Side chain changes in a minibinder against a phosphoribosyltransferase domain-containing protein

The surface covered by this 63-residue minibinder ran from the target's N-terminal loop, across a helical patch of methionine and aromatic side chains, to a histidine- and glycine-containing loop and its neighbours. The target was a phosphoribosyltransferase domain-containing protein, possibly just one domain of it, and the binder met it with two helices and their connecting loop. All structures and changes in binding described here came from computation, not experiment.

Target sequence: MFCAFCKSFTLNTFCKICSQILSEPSPIVRELEGFKIYSFYGYSEIKELIHSKHQMHGYFIYKNLAKFVFNKFAKSFSLPEKVYALPIDDRVHHGYSHTAILANALKAKNLKPIFHALHATSKISYSGKDLQFRQNNPRNFKILKKITAPVILVDDIVTTGTTILEARNTLEKAGVKVLFALVLADAKY

Starting binder: MTKEEKLFLLEAALGRMKLLAEEYLEDIPKGEPGIDKKEFTKSFYKFMKKMLDKYEEILKAED

Predicted complex (target, then binder):
């Protein structure tokens, strides 16, 4: 019965004040190899919220964050041509996929999510690993279906950017145009 | 904790559980993308049971 962000009393996942604050982020842009990665938050701001993906109640946290920033982003402009929102790996863990929740919020005219399209085959834990480890231990993505429009990549956090760049390169090698990535948080901040 | 404070927490807990159950019913039966309905349902009931057990502990606590 406490706000997931400020710990004040509320029956909702977020209190009214935190819902307003979290709906108005100052986005961060990182460019790696000519590829832009947009993050809504700094990692230090929402660290505990991101880690909720490991628990059942994380479903409700991610559902609200997706509404606050991913859905709001989708409604902020019109696309002239079809674009897919593609979660980097949307396999279910603990009953839900946190990246699928984020991508599912990217619904607007000419913008829709695509699921079960890209899965990592590596089973290595990358938590706490540096750039060199990540470069030596690729995710080895597999494309699971035909993708017939440009994509926006979706993930929860960007660290070194290695995962996002690997996903982009895999898709581009298969002839899929990748526009940019959209994530909840940048671990650098 | 006073009797009034215990009652308030129990009523609030029921209110929170109601909102969570409503969100479950809105999303899960219709097959929201990225959900394994069976696994999610089992985890959700375990989570709700944990909440009930925690509030039973509050009821048993002495003043």
């Amino acid at each position: 019965m406490f706000c997931a962000f400020c710990k004040s009393f509320t029956l909702n996942t977020f209190c009214k004040i935190c819902s307003q604050i979290l709906s108005e982020p100052s986005p961060i842009v990182r460019e790696l190899e000519g590829f832009k990665i947009y993050s809504f938050y700094g990692y230090s701001e929402i660290k505990e919220l991101i880690h909720s993906k490991h628990q059942m109640h994380g479903y409700f946290i991610y559902k609200n964050l997706a509404k606050f920033v991913f859905n709001k982003f989708a409604k902020s402009f019109s696309l002239p041509e079809k674009v897919y929102a593609l979660p980097i790996d949307d396999r279910v863990h603990h009953g839900y996929s946190h990246t699928a929740i984020l991508a599912n919020a990217l619904k607007a005219k000419n913008l829709k999510p695509i699921f079960h399209a890209l899965h990592a085959t590596s089973k290595i834990s990358y938590s706490g690993k540096d750039l060199q480890f990540r470069q030596n231990n690729p995710r080895n993505f597999k494309i699971l279906k035909k993708i017939t429009a440009p994509v926006i990549l979706v993930d929860d956090i960007v660290t070194t950017g290695t995962t996002i760049l690997e996903a982009r390169n895999t898709l581009e090698k298969a002839g899929v145009k990748v526009l940019f990535a959209l994530v909840l948080a940048d671990a650098k901040y | 904790m006073t009797k009034e404070e215990k009652l308030f927490l129990l009523e609030a807990a029921l209110g929170r559980m109601k909102l969570l159950a409503e969100e479950y019913l809105e999303d899960i039966p219709k097959g929201e993308p990225g959900i394994d309905k069976k696994e999610f349902t089992k985890s959700f009931y375990k989570f709700m049971k944990k909440m009930l057990d925690k509030y039973e502990e509050i009821l048993k606590a002495e003043d």

Each mutant was made from and compared with the parent sequence, meaning the best design up to that point. Residues belong to the binder unless marked as the target's.

The first mutant combined Ala13Ile, Arg16Lys and Pro29Glu in helix 1. Ala13 had touched target Met1, Arg16 had lain against target Met1 and Leu11 with hydrogen bonds to the Leu11 backbone and Thr13, and Pro29 had no regular partner. It ranked higher and became the parent sequence. Ile13 kept the methionine contact, Lys16 bonded to the backbone of target Leu11 and Asn12, and Glu29 stayed free. Elsewhere, Glu23 gained a salt bridge to target Lys63 and Ser43 a hydrogen bond to the target's His94 backbone, while Tyr55 left target Met1. The new polar contacts may have helped, but no single mutation could be credited.

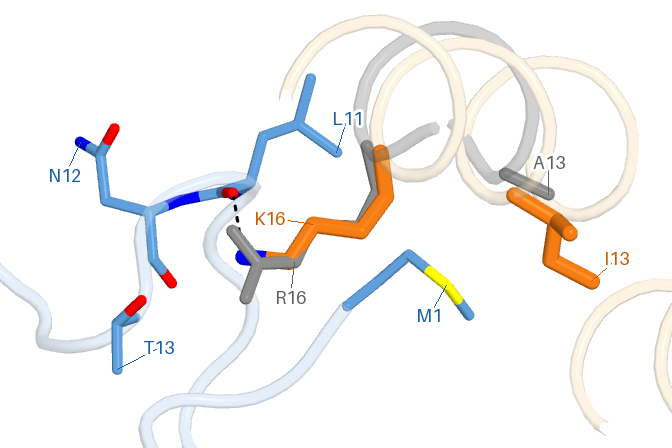
Arg16Lys and Ala13Ile near target Met1, Leu11, Asn12 and Thr13, with old side chains gray, new ones orange and target residues blue. These views use one predicted model apiece and draw its polar contacts as dashes; the text follows the consensus of the predictions, so the two can differ.

Phe40Trp, Ser43Thr and Phe44Tyr changed helix 2 residues that all touched target Met56. Phe40 also met target Tyr59, Gly95 and Tyr96, and Phe44 met target Phe60. The result was a much poorer predicted binder. Thr43 preserved serine's contacts, but Trp40 traded target Met56 for Phe60, and Tyr44 lost steady contact. This patch may have had little room for larger, more polar rings.

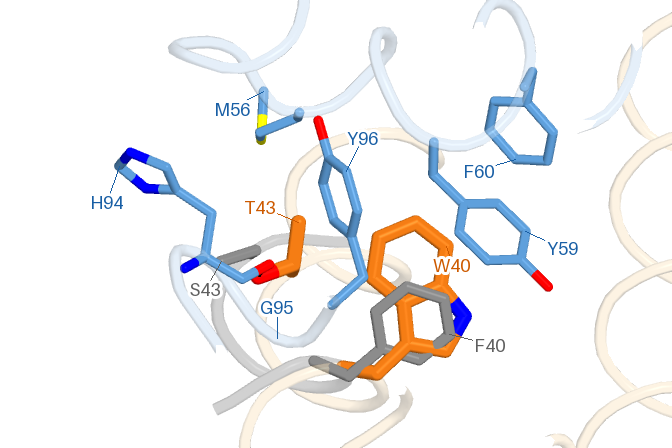
Phe40Trp and Ser43Thr with target Met56, Tyr59, Phe60 and His94 to Tyr96.

Also in helix 2, Glu39Ile and Lys50Ala replaced a glutamate resting on target His94 and Gly95 and a lysine grazing target Gln55. The pair came out behind in the prediction. Ile39 still lay on the loop but could not reproduce glutamate's hydrogen bond to the target's His94 backbone, and Ala50 had no lasting contact. Either loss could have mattered.

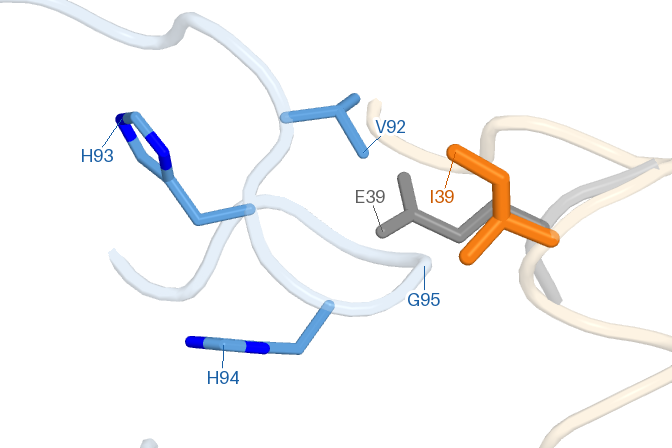
Glu39Ile beside target Val92, His93, His94 and Gly95.

Phe8Glu and Ala12Ser altered the helix 1 residues lying against target Phe9. By the model, this mutant was less likely to bind. Ser12 touched target Met1 and Phe9, whereas Glu8 disengaged, probably because a carboxylate is a weak substitute for a ring beside an aromatic partner.

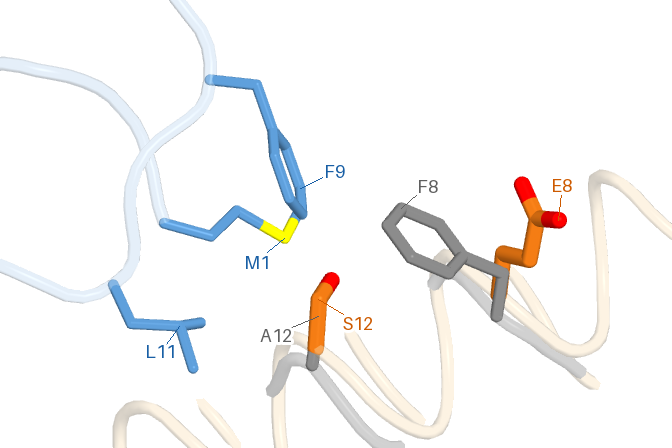
Ala12Ser and Phe8Glu with target Met1, Phe9 and Leu11.

Lys16Met came with the loop mutations Pro33Leu and Gly34Leu. Lys16 had bonded to the target's N-terminal loop, Pro33 had rested on target Asn104 and Phe115, and Gly34 had paired backbones with target Ser97. This combination ranked far lower. Leu34 kept the backbone bond and reached further residues, including target Asp90 and His116, and Glu32 found target Lys107. However, Met16 offered only packing, Leu33 shifted off target Phe115, and Leu19 left target Leu11. The added contacts apparently could not offset lost hydrogen bonds or a loop deprived of the shapes proline and glycine allow.

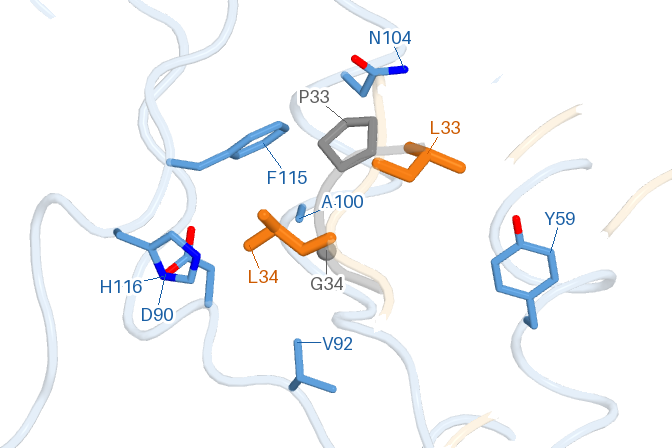
Gly34Leu and Pro33Leu among target Tyr59, Asp90, Ala100, Asn104, Phe115 and His116.

Glu39Lys reversed the charge beside target His94 and Gly95, while Phe47Tyr added a hydroxyl to the helix 2 ring on target Met56 and His57. Predicted binding was essentially unchanged, and the parent sequence stayed. Tyr47 held the same partners, and Lys39 only skimmed the loop. Glutamate's hydrogen bond therefore looked dispensable, unless the tyrosine compensated for it.

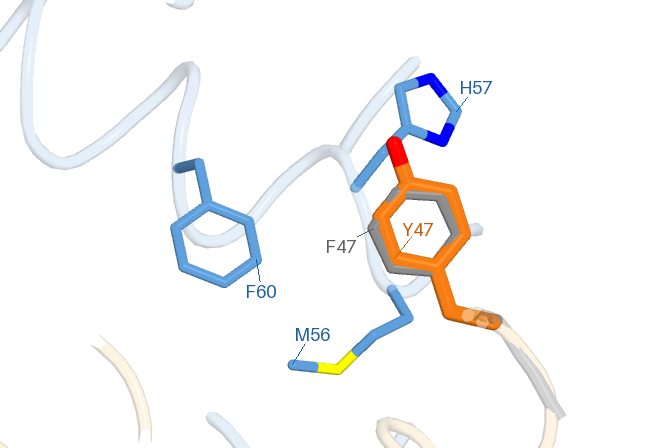
Phe47Tyr with target Met56, His57 and Phe60.

Glu23Leu was paired with Pro33Leu. Glu23, in helix 1, had leaned on target Phe60 while bridging to Lys63, and Pro33 had covered target Asn104 and Phe115. The mutant fell far behind in the prediction. Leu23 kept only the ring contact, and Leu33 kept only target Phe115. Leu19 and Phe40 lost target Leu11 and Tyr96, respectively. Glu32 took over the bridge to target Lys63, seemingly an inadequate replacement, though the missing proline could also have been responsible.

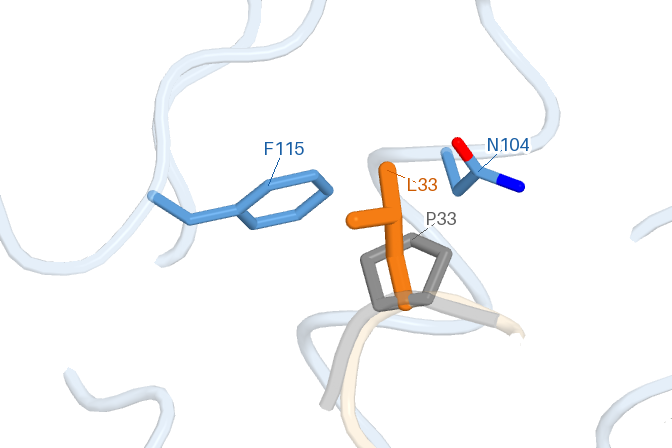
Pro33Leu beside target Asn104 and Phe115.

Glu23Phe put a ring at the position touching target Phe60 and Lys63, and Lys50Asn shortened the side chain brushing target Gln55. The model made this mutant much less likely to bind. Phe23 hardly reached target Phe60, Asn50 had no steady partner, and Glu32 again paired with target Lys63. A salt bridge appeared to have been given up for little aromatic packing.

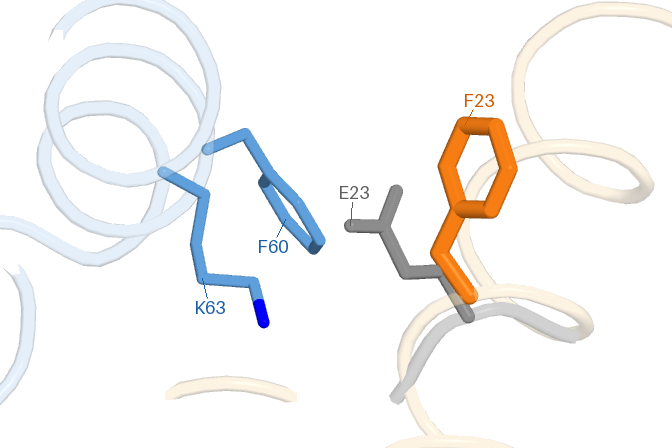
Glu23Phe with target Phe60 and Lys63.

Glu23Tyr, Glu39Lys and Phe44Leu together changed the bridge to target Lys63, the bond to target His94 and the ring on target Met56 and Phe60. Predicted binding was far poorer. The binder could not be placed reliably, so its contacts offered no explanation. Since Glu39Lys had been tolerated alongside Phe47Tyr, suspicion fell more on the other two mutations.

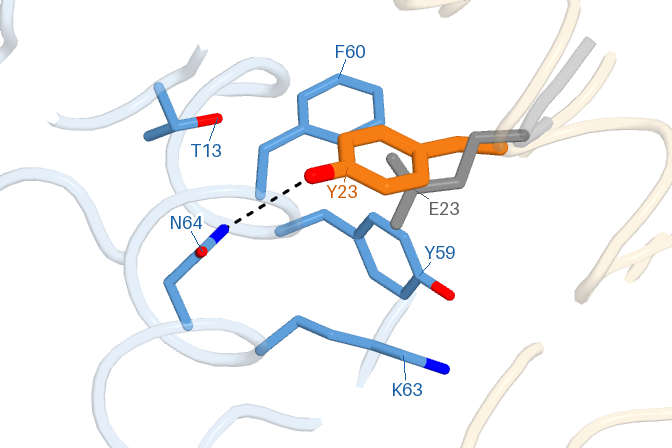
Glu23Tyr near target Thr13, Tyr59, Phe60, Lys63 and Asn64.

In helix 1, Leu10Ala changed a residue without regular target contact, while Lys16Gln and Leu19Phe changed those against target Leu11. This set ranked far below the parent sequence. Gln16 touched target Met1 without lysine's bonds to the backbone, and Phe19 merely grazed target Leu11 and Asn12. A long, positive donor probably suited that backbone better, and the ring may have fitted less well than leucine.

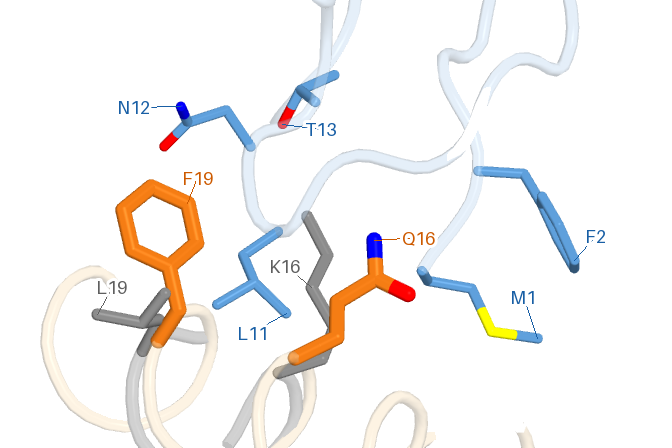
Lys16Gln and Leu19Phe with target Met1, Phe2 and Leu11 to Thr13.

Leu19Met, Ile35Gly and Glu39Tyr spanned the interface, replacing residues on target Leu11, Tyr59 and the His94 loop, respectively. The mutant was a far poorer predicted binder, with no dependable bound arrangement. Glycine would have removed a hydrophobic side chain and loosened the binder's loop, but there were no trustworthy contacts to support that explanation.

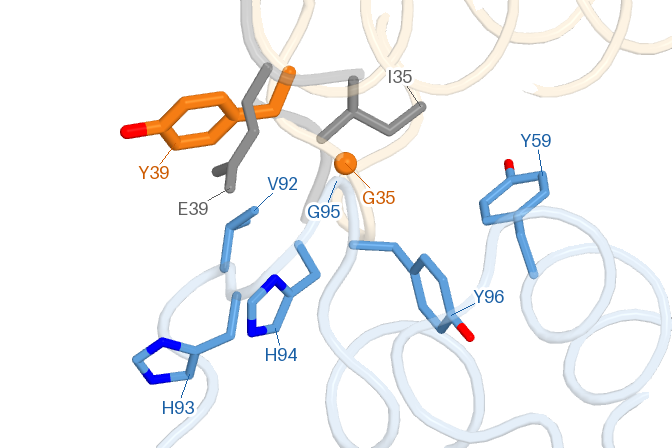
Glu39Tyr and Ile35Gly with target Tyr59 and Val92 to Tyr96.

Phe8Ile, Lys16Asp and Leu19Met all faced the target's N-terminal loop, where the old residues met its Phe9, Leu11 and Asn12. In the prediction they came out far behind. Ile8 lost contact, Met19 only brushed the loop, and Asp16 bonded to the backbone of target Met1, which Ile13 no longer touched. A short acid was presumably unable to replace lysine as a donor to backbone carbonyls.

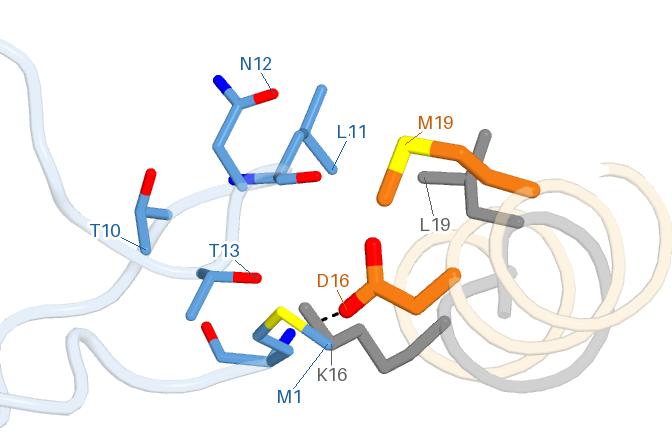
Lys16Asp and Leu19Met near target Met1 and Thr10 to Thr13.

Asp27His, Phe40Thr and Phe47His came next. Asp27, in helix 1, had hydrogen-bonded to target Tyr59 and bridged to Lys63, and both phenylalanines had covered target Met56. Binding became much less likely by the model, and the binder's placement was uncertain. Losing an acid and two nonpolar rings was a plausible cause, judging from chemistry alone.

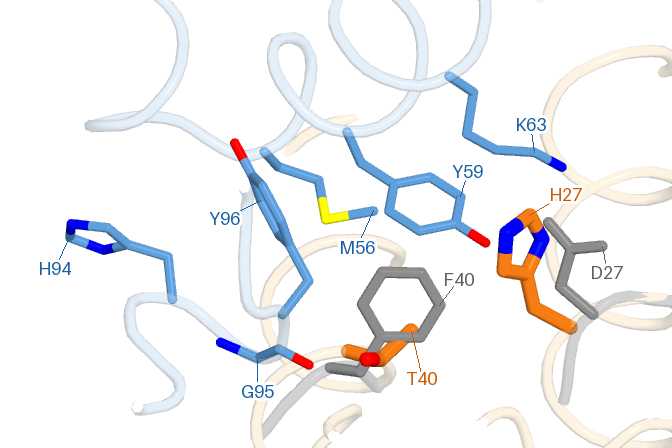
Phe40Thr and Asp27His, overlaid on the parent's pose, with target Met56, Tyr59, Lys63 and Tyr96.

Asp36Glu lengthened a loop residue that touched target Val92 and paired backbones with target Gly95, while Phe40Tyr and Phe44Tyr added hydroxyls over target Met56. The mutant ranked much lower and gave no reliable complex. As with the earlier mutant containing Phe44Tyr, the cost of burying polar groups might have contributed.

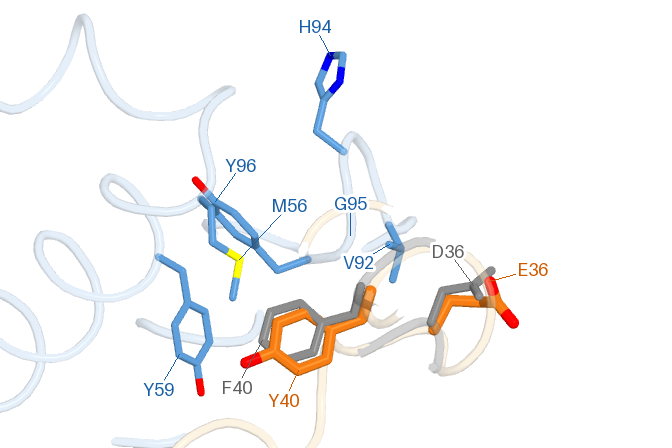
Phe40Tyr and Asp36Glu with target Met56, Tyr59, Val92 and His94 to Tyr96.

Ile13Val, Glu23Gly and Glu32Leu affected the contact with target Met1, the bridge to target Lys63 and a hydrogen bond from the binder's loop to target Asn104. A much poorer predicted binder resulted. Val13 kept its partner, but Gly23 had none, and Leu32 only skimmed target Tyr59 and Asn104. The missing glutamates were the likelier cause, with glycine perhaps also destabilizing helix 1.

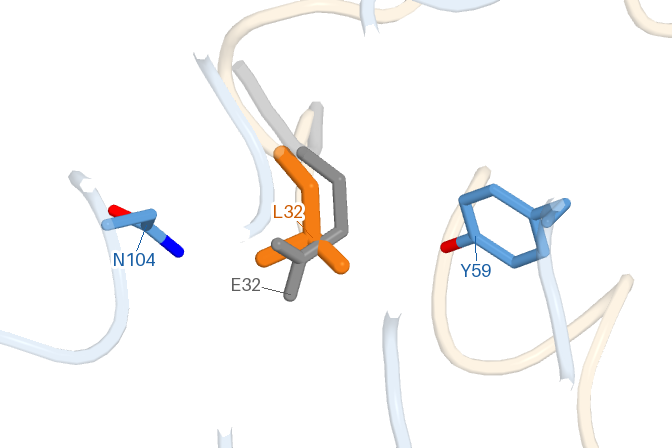
Glu32Leu beside target Tyr59 and Asn104.

Phe47Tyr, at the position on target Met56 and His57, was then combined with Met51Phe, a turn along helix 2, where methionine had no regular target contact. This mutant came out ahead in the prediction and became the parent sequence. Tyr47 now reached target Phe60 as well, while Phe51 made no steady contact. Phe51 may have positioned the tyrosine or firmed up the binder. Neither mutation was isolated, and Phe47Tyr had brought no net gain with Glu39Lys.

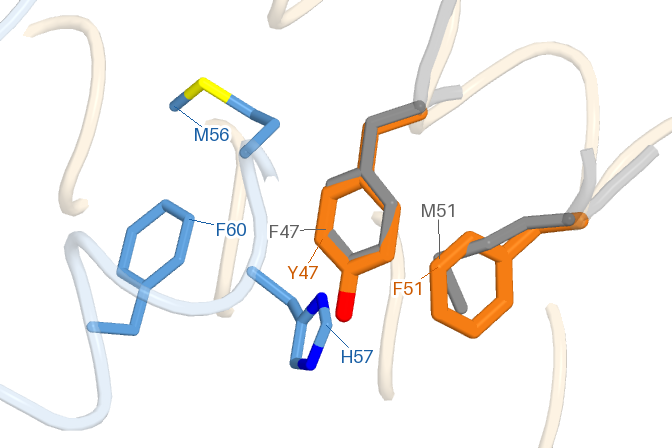
Phe47Tyr and Met51Phe with target Met56, His57 and Phe60.

Glu23Val replaced the acid on target Phe60 and Lys63, together with Lys54Leu and Lys60Asn at helix 2 positions lacking steady target contacts. It ranked far below the new parent sequence. No bound position was clear enough to interpret, although the result matched those of the other mutants lacking Glu23.

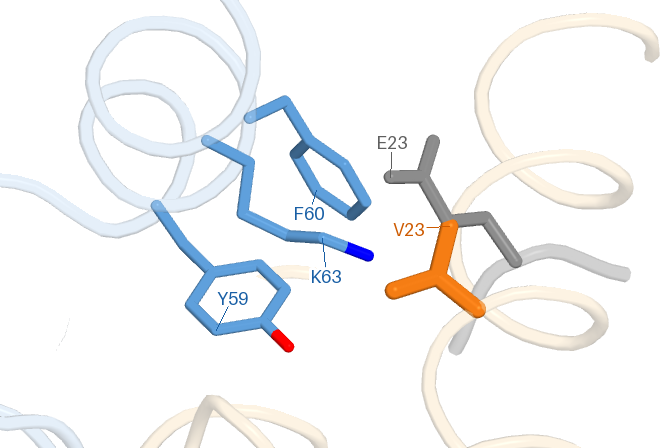
Glu23Val, overlaid on the parent's pose, with target Tyr59, Phe60 and Lys63.

The best design overall carried Ala13Ile, Arg16Lys, Pro29Glu, Phe47Tyr and Met51Phe. It was a better predicted binder than the start, with a confidently modelled interface.

Final binder: MTKEEKLFLLEAILGKMKLLAEEYLEDIEKGEPGIDKKEFTKSFYKYMKKFLDKYEEILKAED

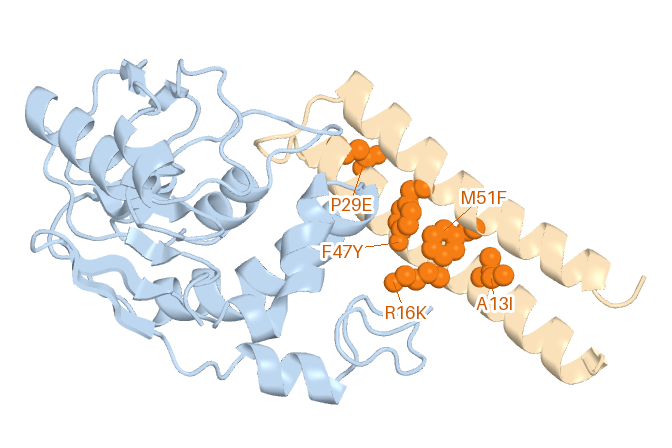
The whole final complex, with the target pale blue, the binder pale orange and side chains that differ from the start as orange spheres.

At the centre of the interface, the predictions favored Phe40 and Phe44 over the target's Met56, Tyr59 and Phe60, flanked by Leu20 and an aromatic residue at 47, best as Tyr47 with Phe51. They favored acids at 23 and 27 facing target Lys63. Along the target's N-terminal loop, the preferred set was a ring at 8, aliphatic side chains at 12, 13 and 19, and a long positive donor at 16. In the binder's loop, Glu32 to Asp36 were best left intact, retaining backbone bonds to target Gly95 and Ser97.

The changes to avoid, by the model, were replacing Glu23, putting neutral or acidic residues at 16, making 40 and 44 larger or more polar, and filling the loop's proline and glycine positions with leucine. Because mutations always came in groups, these preferences were inferred from recurring patterns rather than established one residue at a time.